Researcher: The target is a bacterial UspA domain-containing protein, with this sequence: MERILVVMKPANTNFLAGIHALNLAKRISAKVFFLLIFPYPPRQSGPHTEGQDEATLKRGVEGLIDEARSDGITVDYYTAYGNYESELVGFVQEKKVTLLVVENEPGQGNHAQRSKELLDKLHHRINCRIEVVNEKPNAQERKD

The starting binder is a nanobody, numbered sequentially along the chain shown: EVQLVESGGGLVQAGGSLRLSCVASGITVSKNTLAWYRQPPGNERDWVATIYKRLTFYADSVKGRFTVSRDNAKNTLYLQMNSLEPEDTATYYCWDFDTDIWGQGTLVTVSS

Modelled complex:
């Protein structure tokens, strides 16, 4: 059985990685994990904070999970605070993830370069398949 | 055959509104995951909004100003754009995630 991990960060996420993983899981009867990784909370002196990004991301993922469970998909989400790569690698090992789905960062017009950088960092630290979602590059983001 | 056809683009002054349409054939808009993307002149294509079942998601730059919706009877996806800014100038594309088909795009120009 495939064990699909979707990794998300706050801000500018389009949830396509999550939707992709859920659609795939429905087709192949896979289990899905959502891992939301947050940096340590910044120390702010004012009443305004970026903490609402965490609440917004959790709310979006909870909505996806509700829809997925109504389709019979086995899915849960987890939160982690710390270094993105370390938390991701540890989770992959602990949950015996077979497919990692990551979201390309939005923003500046260099999506292929950012996907390559992410893949380069991860290829040496995990042994599962990796798929990057968010854009349609001319070349595949991932190889077998 | 899946086809997506965008319309509704044009020239509008800052602060104005436009509604884009994406008419679909070969898919059922109410069942598919659909998104709006935009490509500003000289830049890469950026995500704008996604509709998945009853859920909608928006890029931070458009949140509160843009609304995605469907008309199931017309098999059409809409993007309502309010409080338009010059940086919203782009070619807007409709995309069907499930079939990986794009429309041809519709140009939106926001003048100050």
């Amino acid at each position: 059985m495939e064990r699909i991990l979707v990794v998300m960060k706050p801000a500018n996420t389009n949830f396509l990685a999550g939707i992709h993983a859920l659609n795939l899981a429905k087709r192949i009867s896979a289990k899905v994990f959502f891992l939301l990784i947050f940096p340590y909370p910044p120390r702010q002196s004012g009443p305004h904070t970026e903490g609402q990004d965490e609440a917004t991301l959790k709310r979006g993922v909870e909505g996806l999970i509700d829809e997925a469970r109504s389709d019979g998909i086995t899915v849960d989400y987890y939160t982690a605070y710390g270094n993105y790569e370390s938390e991701l690698v540890g989770f992959v090992q602990e949950k015996k993830v077979t497919l990692l789905v990551v979201e390309n960062e939005p923003g500046q017009g260099n999506h292929a370069q950012r996907s390559k950088e992410l893949l380069d960092k991860l290829h040496h630290r995990i042994n599962c398949r990796i798929e990057v979602v968010n854009e349609k590059p001319n070349a595949q983001e991932r190889k077998d | 055959e899946v086809q997506l056809v965008e319309s509704g683009g044009g020239l509008v002054q800052a602060g104005g509104s436009l509604r884009l349409s994406c008419v679909a054939s070969g898919i059922t808009v109410s069942k598919n995951t659909l998104a709006w993307y935009r490509q500003p002149p000289g830049n890469e294509r950026d995500w704008v909004a996604t509709i998945y079942k009853r859920l909608t998601f928006y890029a931070d730059s458009v949140k509160g100003r843009f609304t995605v919706s469907r008309d199931n009877a017309k098999n059409t996806l809409y993007l309502q754009m309010n409080s338009l800014e010059p940086e919203d100038t782009a070619t807007y594309y409709c995309w069907d995630f499930d079939t990986d088909i794009w429309g041809q795009g519709t140009l939106v120009t926001v003048s100050s």

Modeller: Every structure and every effect on binding described here comes from computation, not from experiment.

Researcher: The first candidate is F57Y in CDR2, where the binder's Phe57 rests against the target's Phe15 and Leu64. What does adding a hydroxyl do?

Modeller: It is predicted to bind far more weakly, so the starting design remains the template, meaning the best design so far. The candidate cannot be placed reliably on the target, which leaves no contacts to interpret. Possibly the hydroxyl is hard to accommodate between those nonpolar neighbours.

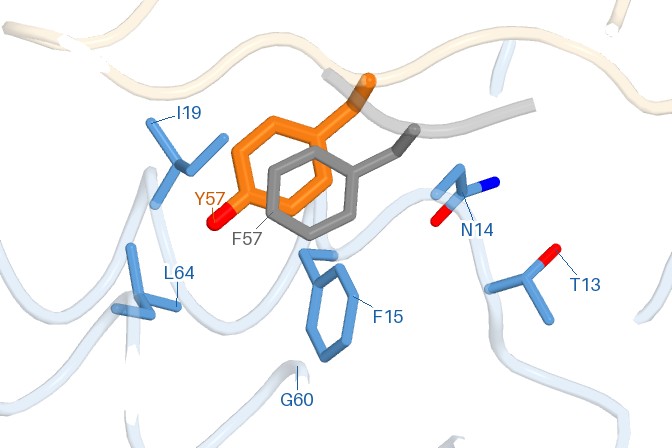
F57Y near the target's Phe15 and Leu64, with the old side chain gray, the new one orange and target residues blue. The close-ups each come from a single predicted structure, whose polar contacts are dashed; a bond that most other predictions lack is treated as absent in the text.

Researcher: The binder's Tyr52, also in CDR2, touches the target's Ile19, Leu64 and Glu67. How does Y52W fare?

Modeller: It comes out ahead in the prediction and becomes the template. Trp52 keeps those contacts, reaches the target's Leu22 and Asn23, and hydrogen-bonds to Asn23. The larger indole probably covers this helical surface better while offering an NH donor. The whole binder also shifts: its Tyr37 hydrogen-bonds to the backbone of target Glu135, its Asp46 forms a salt bridge with target Lys136, and its Trp95 meets target Pro137. The gain may therefore not be wholly local.

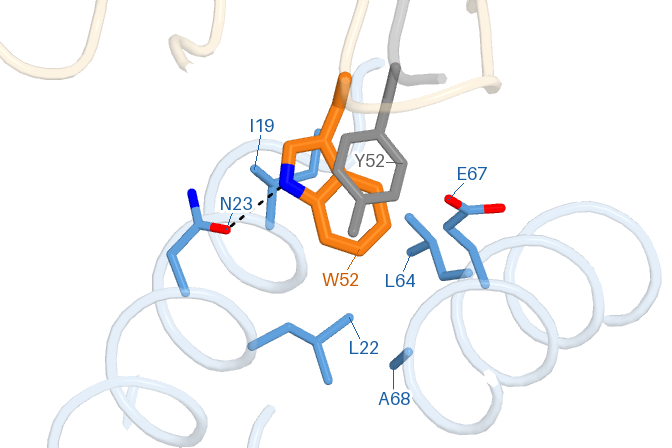
Y52W among the target's Ile19, Leu22, Asn23, Leu64 and Glu67.

Researcher: What about L55Y? The binder's Leu55, in the same loop, lies against the target's Leu64 and Glu67.

Modeller: That candidate falls far behind in the prediction, and Leu55 stays. No dependable binding arrangement emerges, so contacts cannot explain the loss. A long, rigid ring with a polar tip may fit poorly against the target's helix.

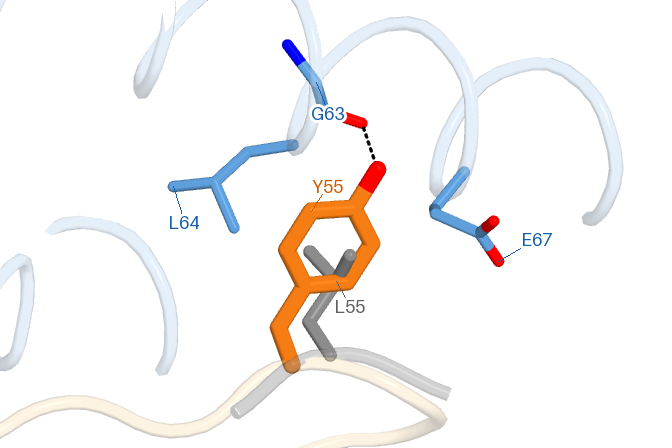
L55Y beside the target's Gly63, Leu64 and Glu67.

Researcher: In CDR3, the binder's Asp98 only grazes the target's Asn23. What happens with D98S?

Modeller: Predicted binding is about the same, and the template is kept. Ser98 has no persistent partner on the target, which suggests that the aspartate and its charge contribute little.

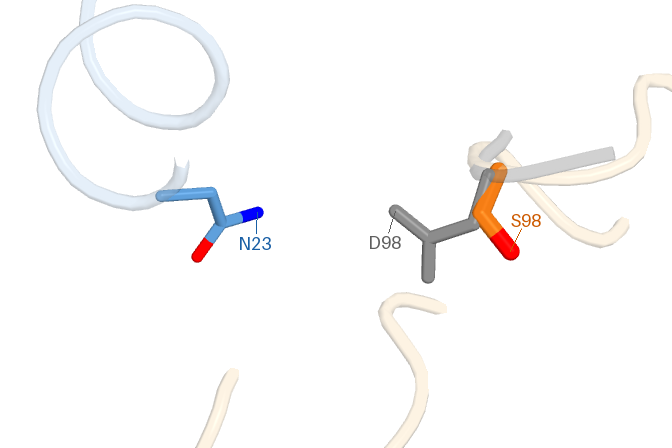
D98S near the target's Asn23.

Researcher: Its neighbour Phe97 contacts the target's Leu16, His20 and Val133. How does F97Y compare?

Modeller: This candidate is predicted to bind more tightly, so F97Y joins Y52W in the template. Tyr97 still lies against Leu16 and His20 and now hydrogen-bonds to the histidine. The Val133 contact goes, as does that between binder Thr33 and target Ile19. The likely advantage is that the ring keeps much of its nonpolar contact while the hydroxyl finds a polar partner.

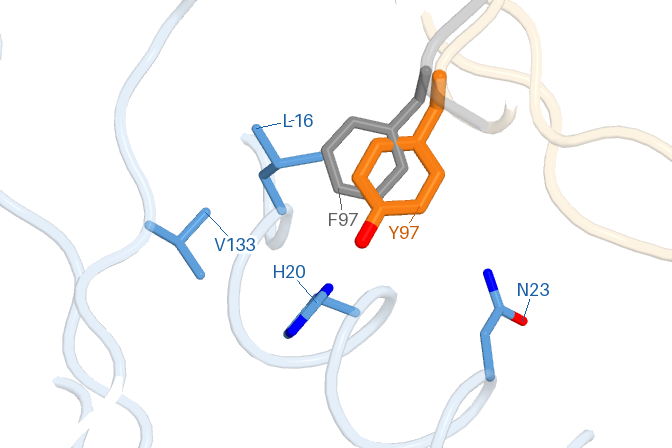
F97Y with the target's Leu16, His20 and Val133.

Researcher: Back at binder position 57, phenylalanine still touches the target's Phe15 and Leu64. What does F57L do?

Modeller: The prediction puts it ahead, and the substitution is carried forward. Leu57 keeps Phe15 but loses Leu64. In the binder's framework, Tyr37 gains a hydrogen bond to target Asn14, and Trp47 gains contact with target Phe15. A smaller, still nonpolar side chain may let the framework settle against that target loop, which would also fit the poor showing of the bulkier tyrosine.

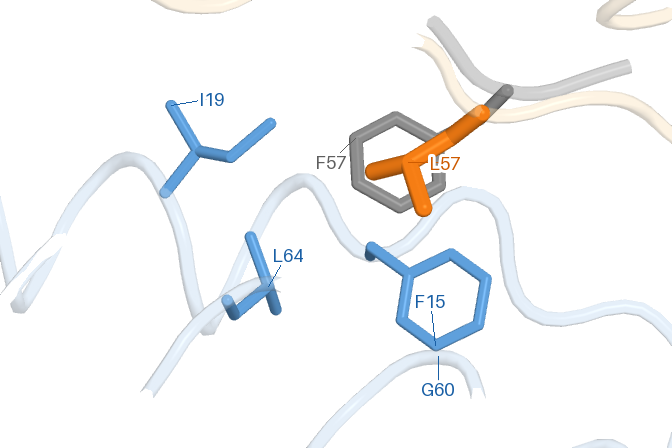
F57L near the target's Phe15, Ile19 and Leu64.

Researcher: D100N removes a charge from CDR3, where the binder's Asp100 now just brushes the target's Pro137. What is the effect?

Modeller: It comes out level in the prediction and is not adopted. Asn100 makes only glancing contact with the target's Pro137 and Asn138, probably too little for the choice of acid or amide to matter.

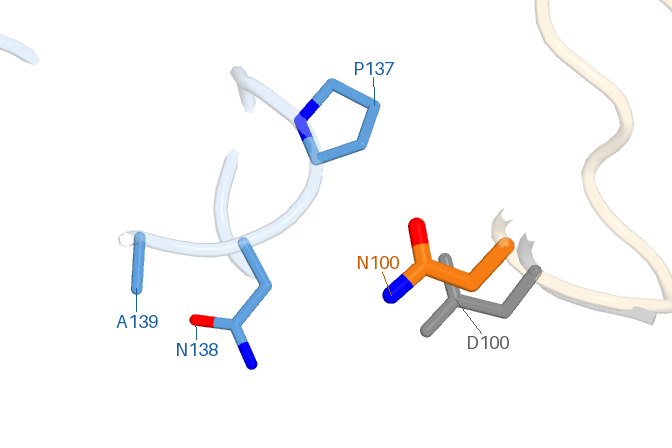
D100N beside the target's Pro137, Asn138 and Ala139.

Researcher: And N32D? The binder's Asn32, in CDR1, has no lasting contact with the target.

Modeller: Modelled binding is essentially unchanged, so Asn32 stays. Asp32 does not engage the target either, and its charge is presumably too distant to count.

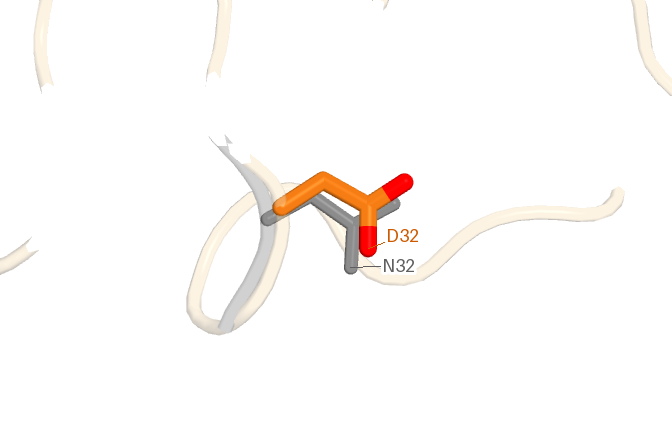
N32D, with no target residue close enough to be drawn.

Researcher: The binder's Leu55 now sits against the target's Gly63, Leu64 and Glu67. How does L55R do?

Modeller: It is predicted to bind more weakly, and the template stands. Arg55 touches Gly63 and Glu67, but forms no salt bridge and loses Leu64. The binder's Lys53 also loses its close fit against target Asp71, and its Arg54 loses a backbone hydrogen bond to Glu67. New contacts from the binder's Tyr37, Leu57 and Asp100 apparently do not compensate. A long, charged side chain seems to unsettle CDR2 on this helix.

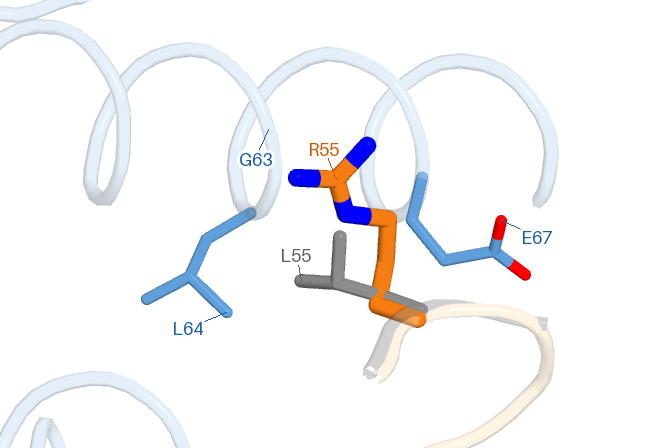
L55R alongside the target's Gly63, Leu64 and Glu67.

Researcher: L55F replaces the same leucine, with the same target neighbours, by a nonpolar ring. What follows?

Modeller: It comes out behind in the prediction, so leucine is retained. Phe55 preserves those contacts and adds target Phe15, while the binder's Trp47 loses Phe15. The binder's Thr33, Trp52 and Leu57 gain contacts, so the loss has no simple explanation in the contacts. The ring may displace Trp47 from Phe15. Taken with tyrosine and arginine, it suggests that this position prefers leucine's compact shape.

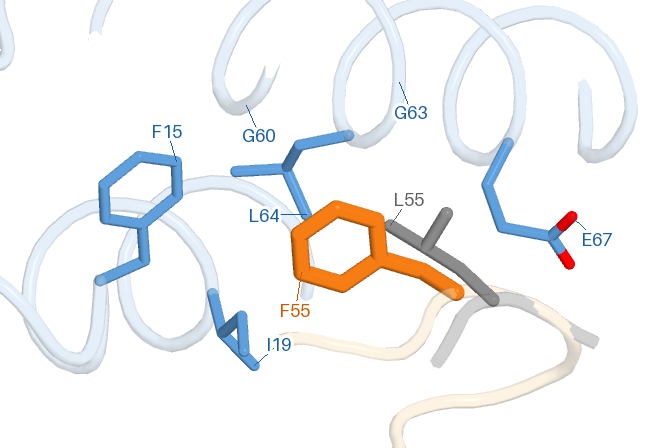
L55F among the target's Phe15, Gly63, Leu64 and Glu67.

Researcher: The binder's Thr28, in CDR1, makes no consistent contact with the target. What does T28N change?

Modeller: The prediction hardly moves, and the template is unchanged. Asn28 also stays off the target, so this appears to be a polar exchange outside the interface.

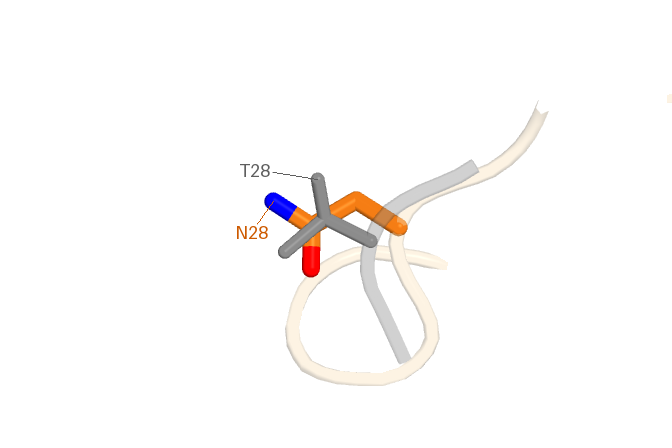
T28N, with no target residue near enough to show.

Researcher: Next to it, the binder's Val29 likewise lacks a regular target partner. What about V29I?

Modeller: It is predicted to bind about as tightly as the template, which keeps valine. Ile29 gains no stable contact, so its extra carbon probably has no target surface to cover.

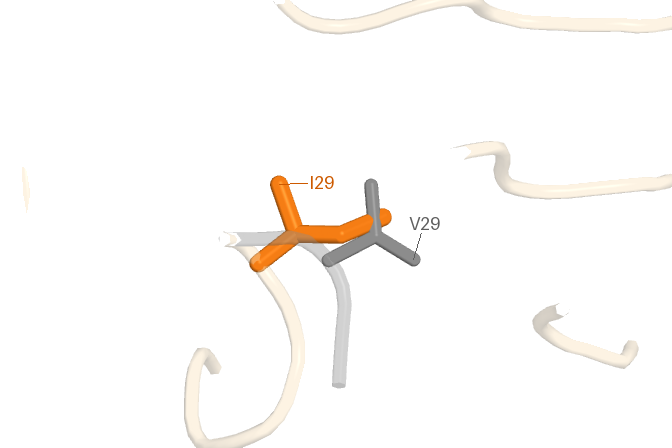
V29I, without any target residue in drawing range.

Researcher: In CDR2, the binder's Arg54 lies against target Glu67, with a salt bridge and a backbone hydrogen bond to it, and also hydrogen-bonds to target Ser70. How does R54N fare?

Modeller: The two are roughly tied in the prediction, and Arg54 stays. Asn54 retains only the backbone bond, while the binder's Trp102 gains a hydrogen bond to the backbone of target Asn138. That may offset the losses, or the arginine's polar contacts may be worth little, as is common where water competes for them.

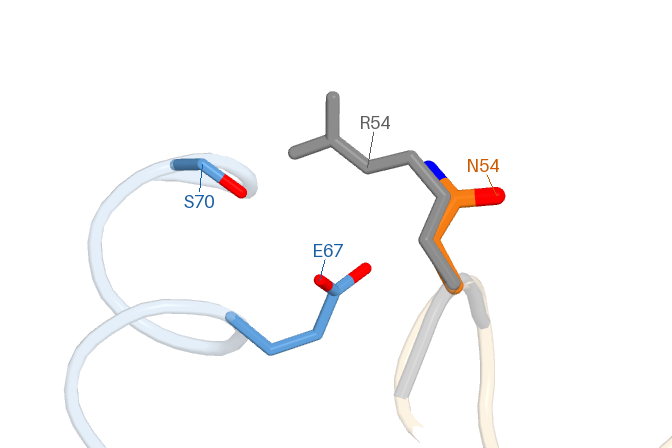
R54N beside the target's Glu67 and Ser70.

Researcher: The binder's Lys53 touches the target's Glu67 and Asp71 and forms a salt bridge with the latter. What does K53R do?

Modeller: There is no appreciable change in predicted binding, so lysine remains. Arg53 reproduces those contacts, salt bridge included, suggesting that either positive side chain suits this acidic patch.

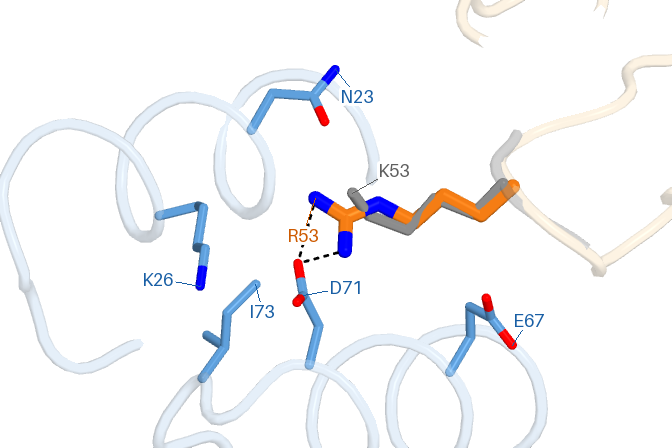
K53R near the target's Glu67 and Asp71.

Researcher: In CDR3, the binder's Trp95 contacts both Leu16 and Pro137 of the target. What happens with W95Y?

Modeller: The candidate is predicted to bind more weakly and is set aside. Tyr95 keeps Pro137 but no longer reaches Leu16. The binder also loses the hydrogen bond from its Tyr37 to target Asn14 and the contact of its Trp47 with target Phe15. The broad indole probably spans two parts of the target and helps seat the nearby framework.

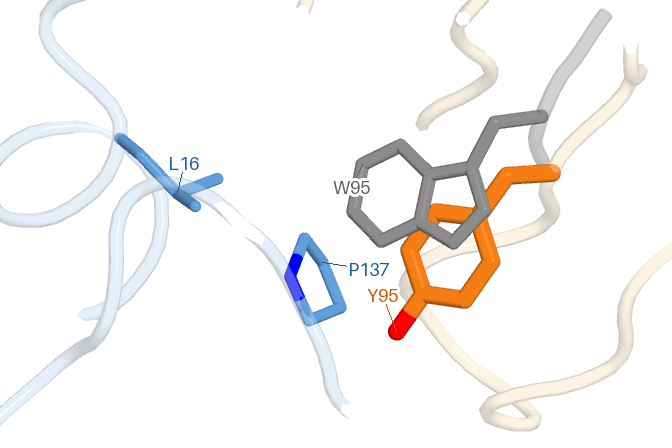
W95Y with the target's Leu16 and Pro137.

Researcher: And R54Q? The binder's Arg54 still has its bonds to the target's Glu67 and Ser70.

Modeller: It comes out about even in the prediction and is not taken up. Gln54 still lies against Glu67 and keeps the backbone hydrogen bond, but lacks the salt bridge and the Ser70 bond. Together with asparagine, this suggests that the positive charge here is dispensable.

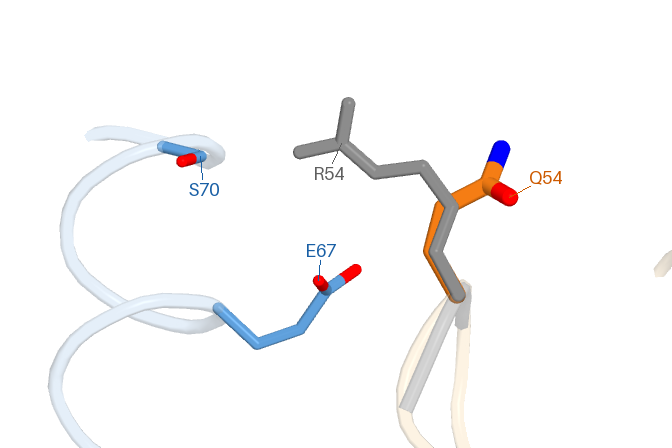
R54Q next to the target's Glu67 and Ser70.

Researcher: Which design is best overall?

Modeller: The template carrying Y52W, F57L and F97Y is predicted to bind far more tightly than the starting design, and its interface is modelled with confidence. Its sequence is: EVQLVESGGGLVQAGGSLRLSCVASGITVSKNTLAWYRQPPGNERDWVATIWKRLTLYADSVKGRFTVSRDNAKNTLYLQMNSLEPEDTATYYCWDYDTDIWGQGTLVTVSS

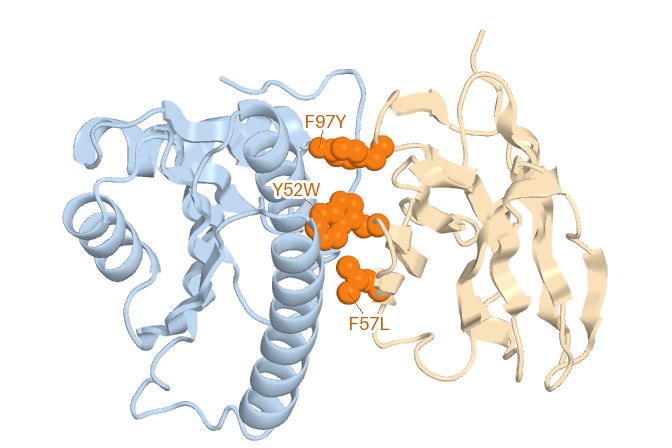
The final complex, with the target pale blue, the binder pale orange and the side chains changed by Y52W, F57L and F97Y as orange spheres.

Researcher: What does this target want from a binder?

Modeller: The predictions favor large aromatics at three binder positions. Trp52 covers the target's Ile19, Leu22 and Leu64 and hydrogen-bonds to its Asn23. Trp95 spans the target's Leu16 and Pro137, and Tyr97 rests on that same leucine while bonding to target His20. At binder positions 55 and 57 they favor compact, nonpolar leucines, with framework Tyr37 and Trp47 meeting the target loop around Asn14 and Phe15.

Binder position 53 accepts lysine or arginine opposite target Asp71, and position 54 tolerates neutral amides that keep the backbone bond to target Glu67. The substitutions tried at binder positions 28, 29, 32, 98 and 100 make little predicted difference. The predictions argue most strongly against tyrosine at 55 or 57, and also against arginine or phenylalanine at 55 and against shrinking Trp95 to tyrosine.